# Side-chain swaps in a minibinder for a Methylobacterium type III secretion system chaperone

The binder covered a largely helical surface of the chaperone, where aromatic and aliphatic side chains lay among charged ones. It was a 68-residue minibinder with three helices, the first supplying most of the contacts.

Target sequence: MERVLEEIMSQIGPMDDDIQTVLRMTDGRWIVRFGEIDVEVEHDPATNRLMFSTLIAPVPPGRAAEVLEALLLYAMAWRETGGVRMALNGPGGAVVQMADVFAPDADARTVVTVARNLAGRVPFWHDFLVAQSQAAGAPQAGAPGSFAFETMIRG

Starting binder: SDSNEIIRYLIKILFYDLEELMKDKNSSKKSIERLIKIIIYILSNYPDEDFEKIKKYLEKLLEEVKKQ

Predicted starting complex, target first:
């Protein structure tokens, strides 16, 4: 229901300090903006699910096989990531991170939680993809590292 | 070597997911155990000294989670 989603989306801005803007697009999609990261939200009437997505970055052409393998390995953890799916938005296209919830089960807190979880992963996926496209050059500054992971590698 | 560098980034992302799962009060012990086991499995397929250190850390963490 378009009105129910409108009510939900009107509530979420104040619920999270990192949400800068909530926008409705002319085509009926919604954008939840966390800083520079946009999470798209759309109701799919065929499945009655809210669909969440983030666009990450193009697959580097010289490293496509390795990147795609890593994305498929990540899919092994689909249950533990809350059902996050990685996909391409077309042949030779960009990596998209996706999630969904059953629309009748969704409320404003659910929408914020799912959107924030997707947004939180974007810097890590972005660094992953940028590093592969810049394999001959120095890595760029990127996502915050896991403290435990960085400590183990360095120490 | 190059494959291991890609896997290193993948493991960083999976550690982010693990930390989020462990912070979530609604997470089950079994979910945390499964994710740890998945990470260990991935690392076991790639010979690397750093990956062995990470595996040892995760094996200790898995035992701690099982005791809870």

All structures and binding outcomes here were computed predictions, and none was measured experimentally. Each step applied one or more swaps to the best binder so far, the parent, and was ranked against it.

## 1. I6V

I6V ranked higher and became the parent. In helix 1, valine kept isoleucine's contacts with target E66, F128 and Q132 but left R63, while binder I13 gained target R121. The shorter side chain may have let the helix settle more closely.

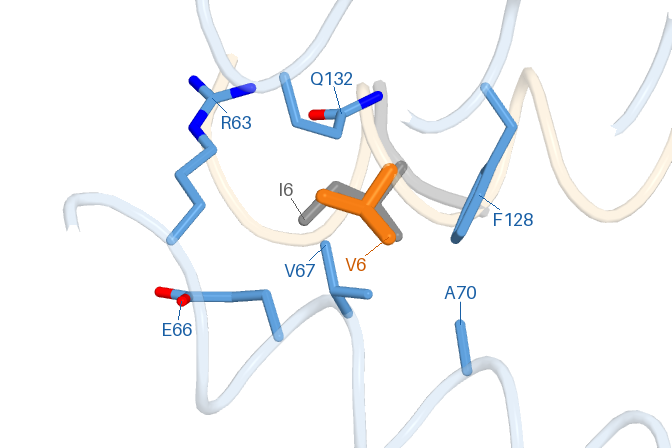
I6V near target R63, E66, F128 and Q132, with the old side chain gray, the new one orange and target residues blue. The close-ups each come from a single predicted structure, whose polar contacts are dashed; a bond that most other predictions lack is treated as absent in the text.

## 2. I13V/L35Y

I13V/L35Y ranked far lower. Binder I13 had packed against target Y74, R121, F124, W125 and F128, whereas valine reached only F124. In helix 2, position 35 moved from target E80 to R121. Underfilling the aromatic cluster was a plausible cause, although the swaps were not separated.

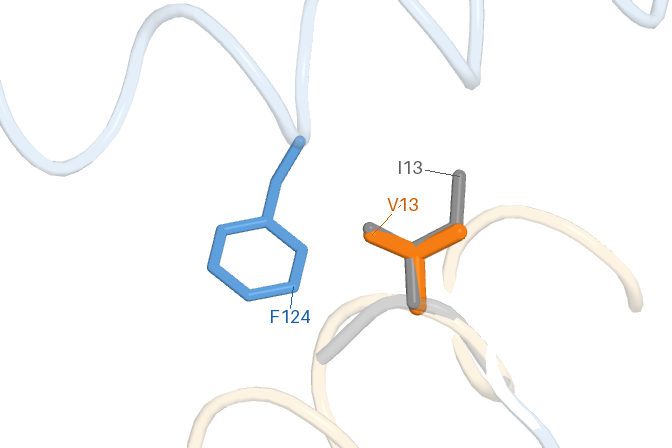
I13V beside target F124, with the old binder overlaid on the new pose.

## 3. I13L/D50E

This pair also fell far below the parent. Leucine, the same size as isoleucine but differently branched, lost target F128. In helix 3, glutamate gave up D50's contact with target I153. Either loss could have mattered.

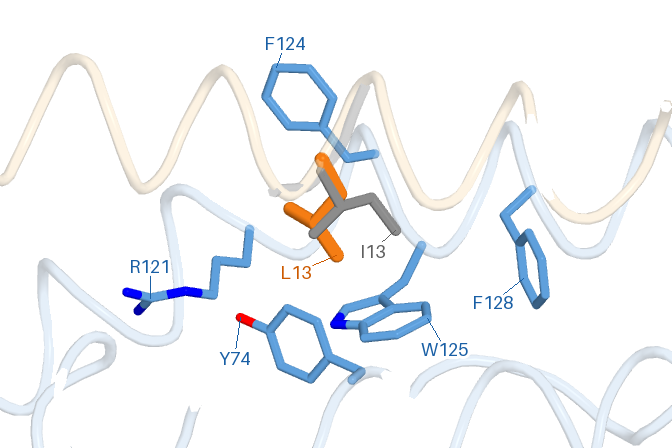
I13L among target Y74, R121, F124, W125 and F128.

## 4. S1Q/S31H

With S1Q/S31H, the design ranked much lower. The previously free N-terminal position grazed target A136, and H31 in helix 2 brushed target R79 as well as E80. Binder I13 lost target R121, but such small changes did not explain the drop.

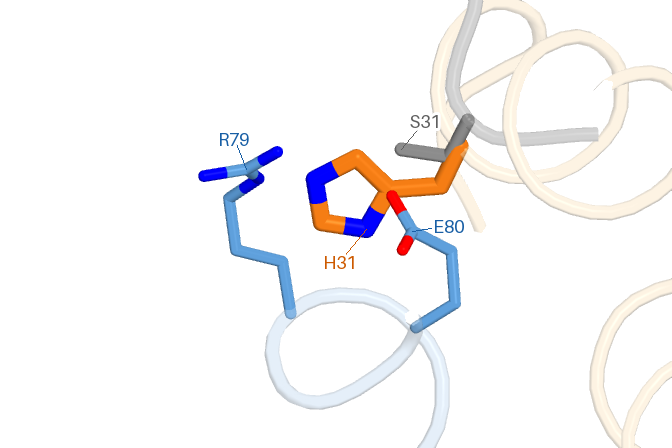
S31H near target R79 and E80.

## 5. S1I/F15H

S1I/F15H ranked far lower. Position 1 stayed free of the target. In helix 1, F15 had packed against target S146, F149 and M152; histidine touched M152 and I153, and binder I54 and Y57 lost M152. The more polar ring may have suited this hydrophobic patch poorly.

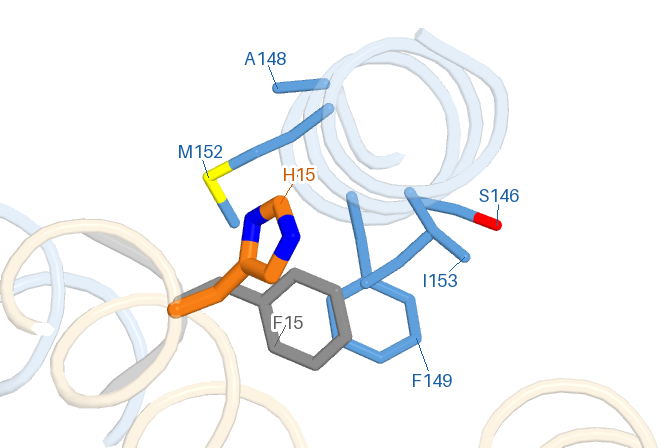
F15H near target S146, F149, M152 and I153.

## 6. I13M/D17I

The I13M/D17I variant ranked lower. Methionine, like leucine, missed target F128. Further along helix 1, D17 had hydrogen-bonded to target Y74 and formed a salt bridge with R121. Isoleucine could do neither and simply rested against Y74 and E80. Both swaps may have contributed.

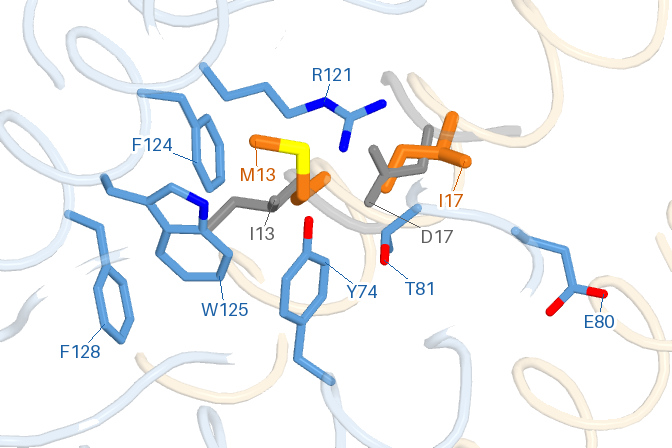
I13M/D17I among target Y74, E80, T81, R121, F124, W125 and F128.

## 7. S1H/Y9F

A much lower rank followed S1H/Y9F. Position 1 again had no steady contact. Without the hydroxyl, the ring at position 9 kept target F128 and A131 but lost D127, and binder V6 lost target Q132. These modest shifts left the large decline unexplained.

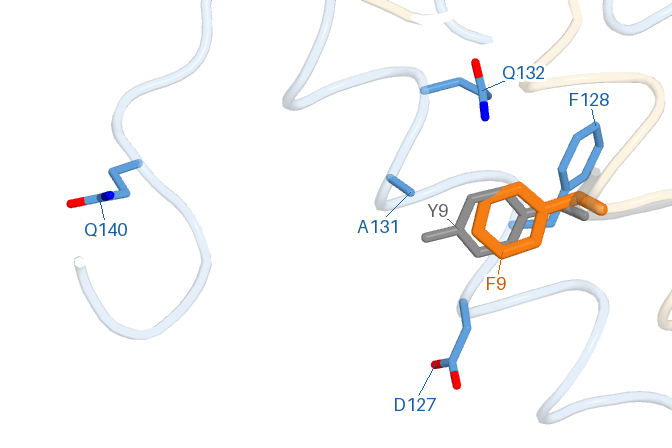
Y9F near target D127, F128 and A131.

## 8. E5A

E5A alone ranked far lower. The helix 1 glutamate had only grazed target Q132, and alanine grazed Q132 and R63. Binder Y9, I13 and Y16 lost target D127, R121 and G120, respectively. Removing a negative charge near R63 may have unsettled the helix, although this parent had no salt bridge there.

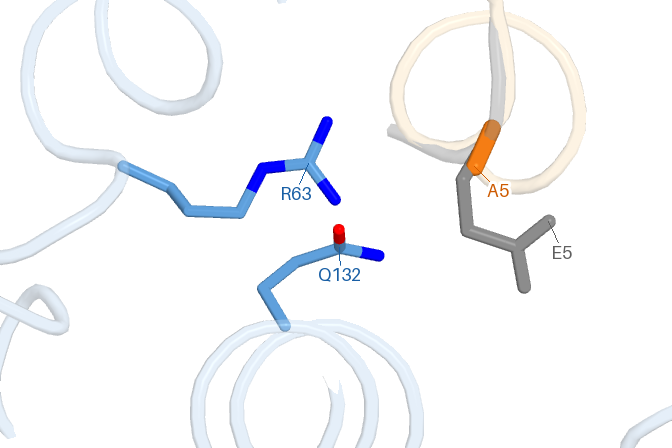
E5A near target R63 and Q132.

## 9. Y46W/Y57F

Y46W/Y57F placed far below the parent. Loop residue Y46 had lightly touched target E69 and L73, and the larger tryptophan packed against L73. In helix 3, F57 lost tyrosine's contacts with target A148 and M152. Neither swap could be singled out.

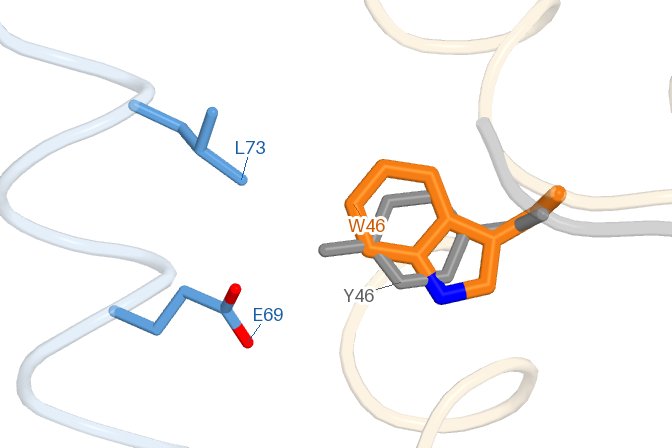
Y46W beside target E69 and L73.

## 10. K12V/I38Y

K12V/I38Y ranked higher, and both swaps were carried forward. In helix 1, valine kept lysine's contact with target F149 and added F124. In helix 2, tyrosine retained isoleucine's packing against target M76 and A77, reached L73 and hydrogen-bonded to its backbone. These gains may have outweighed binder I11 and F15 losing target F149, although neither swap was tested alone.

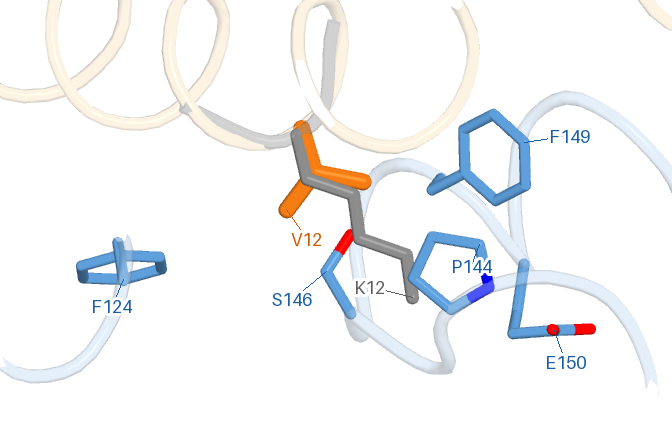
K12V near target F124 and F149.

## 11. Y38S

Y38S dropped the rank sharply. Serine lost the backbone hydrogen bond and all steady contact with target L73, M76 and A77. Binder I42 picked up L73, evidently without compensating. The site appeared to need a side chain large enough to reach this hydrophobic patch.

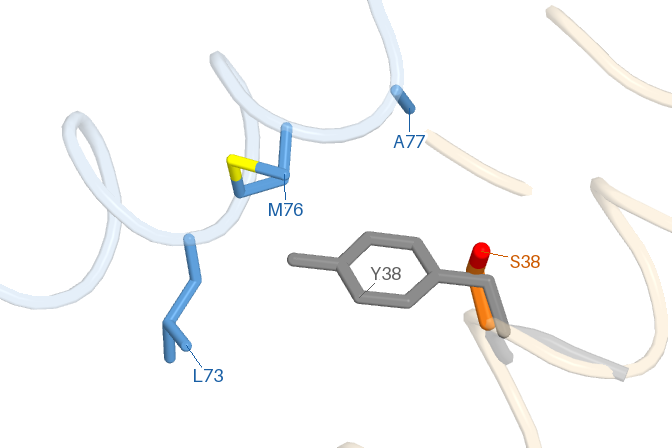
Y38S near target L73, M76 and A77.

## 12. R34H

R34H left the rank about level and was not kept. In helix 2, arginine had formed a salt bridge with target E80 while lying near the like-charged R79. Histidine hydrogen-bonded to E80 instead, perhaps trading weaker attraction for less repulsion.

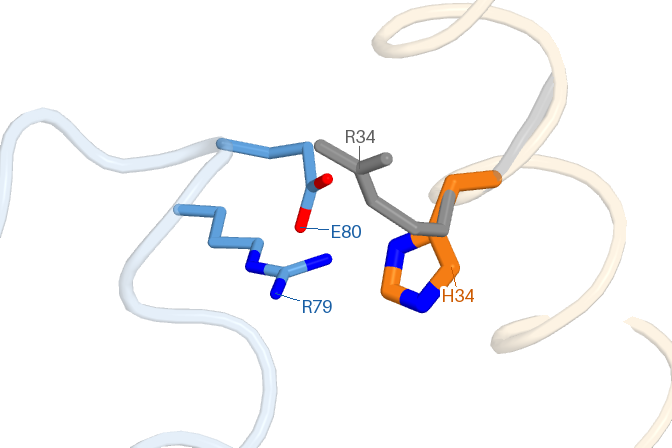
R34H beside target R79 and E80.

## 13. Y9G/Y57F

Y9G/Y57F ranked higher and became the parent. Glycine surrendered tyrosine's packing against target D127, F128 and A131, only brushing F128. F57 packed against target M152, whereas Y57 had no steady contact in this parent, and binder E5 gained packing against target R63. Removing the ring at position 9 may have let the binder reseat. Y57F had also appeared in step 9, so its own contribution remained uncertain.

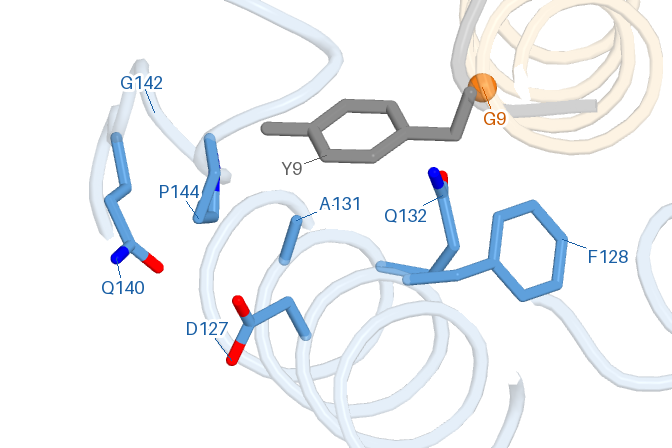
Y9G near target D127, F128 and A131.

## 14. D2A/E5D

D2A/E5D ranked about the same, and the parent stayed. At the start of helix 1, alanine lost D2's salt bridge with target R63, shed its unfavorable charge near E66 and made a backbone hydrogen bond to E69. D5 preserved the salt bridge that E5 now made with target R63, suggesting that either acid could serve.

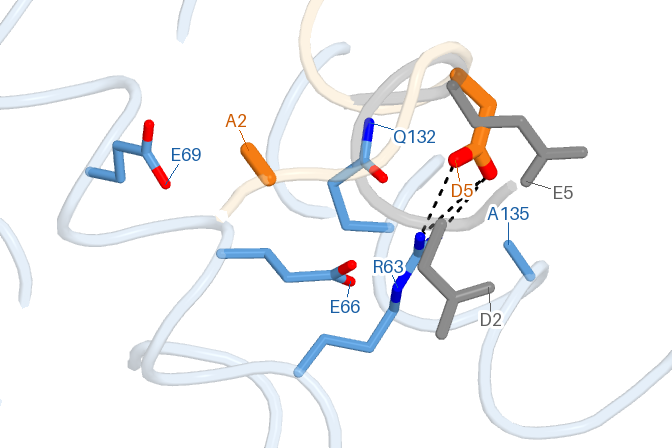
D2A/E5D near target R63, E66 and E69, with the old binder overlaid on the new pose.

## 15. L10V/Y46M

L10V/Y46M ranked much lower. In helix 1, the shorter valine kept target A70 and Y74 but lost L73. Methionine could not reproduce the hydrogen bond that Y46 now made to target E69, and had no steady contact. Either loss might have been responsible.

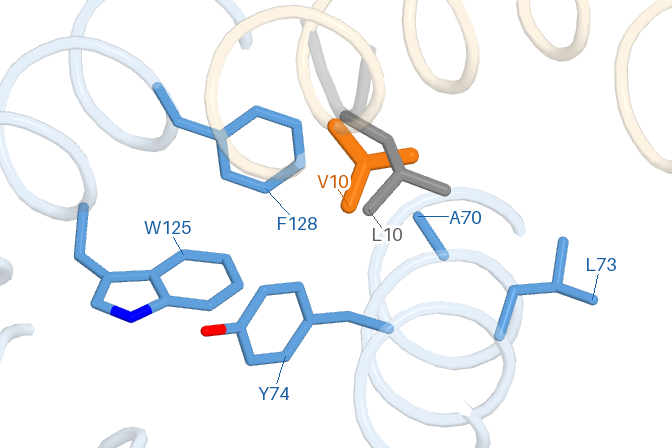
L10V near target A70, L73 and Y74.

## 16. D2A

On its own, D2A made little difference to the rank and was not kept. Alanine again exchanged the salt bridge to target R63 for a backbone hydrogen bond to E69, while binder S3 hydrogen-bonded to target E66. These gains, with less repulsion from E66, may have balanced the loss.

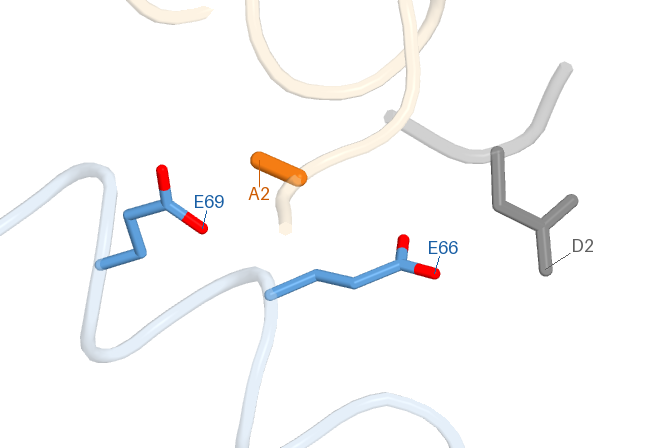
D2A beside target E66 and E69, with the old binder overlaid on the new pose.

## 17. I39M

The rank was essentially unchanged by I39M, which was not kept. Neither side chain at this helix 2 position made steady contact with the target, consistent with the neutral result.

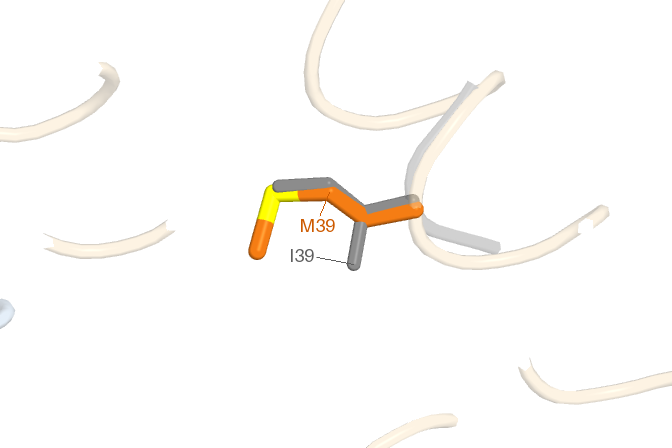
I39M, with no target residue close enough to be drawn.

## The best design and the target's preferences

The best design came from step 13 and carried I6V, Y9G, K12V, I38Y and Y57F. It ranked far higher than the start, and its interface was predicted with confidence.

Final binder: SDSNEVIRGLIVILFYDLEELMKDKNSSKKSIERLIKYIIYILSNYPDEDFEKIKKFLEKLLEEVKKQ

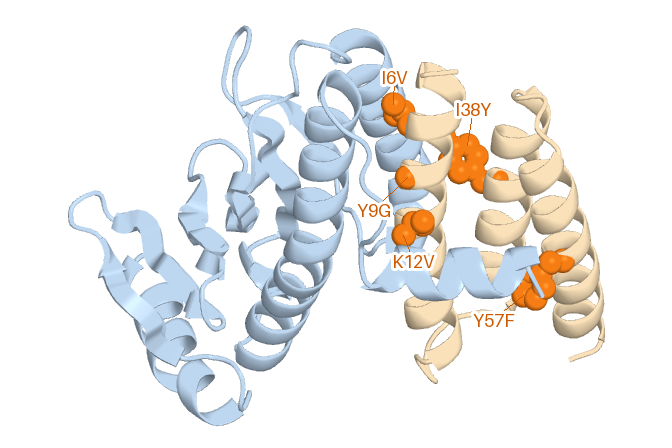
The final complex, with the target pale blue, the binder pale orange and side chains that differ from the start as orange spheres.

The predictions favored a hydrophobic face on binder helix 1: valine at 6 against target E66, F128 and Q132, leucine at 10 against A70, L73 and Y74, and isoleucine at 13 in the aromatic cluster of Y74, F124, W125 and F128. Binder V12, F15, I54 and F57 covered the target's F149, M152 and I153 patch, while position 9 needed no large side chain. At 38, the predictions favored a large residue, with tyrosine both packing against target L73 and bonding to its backbone.

Around this core, the favored binder had an acid at 5 facing target R63, aspartate at 17 for target Y74 and R121, a hydrogen-bond donor at 34 for target E80, and tyrosine at 46 for target E69. Positions 2 and 39 tolerated the swaps tried.

The clearest choices to avoid were alanine at 5 and serine at 38, each tested alone. Replacing binder L10, I13, F15, D17 or Y46 also accompanied lower ranks, but always alongside another swap, so those preferences were less certain.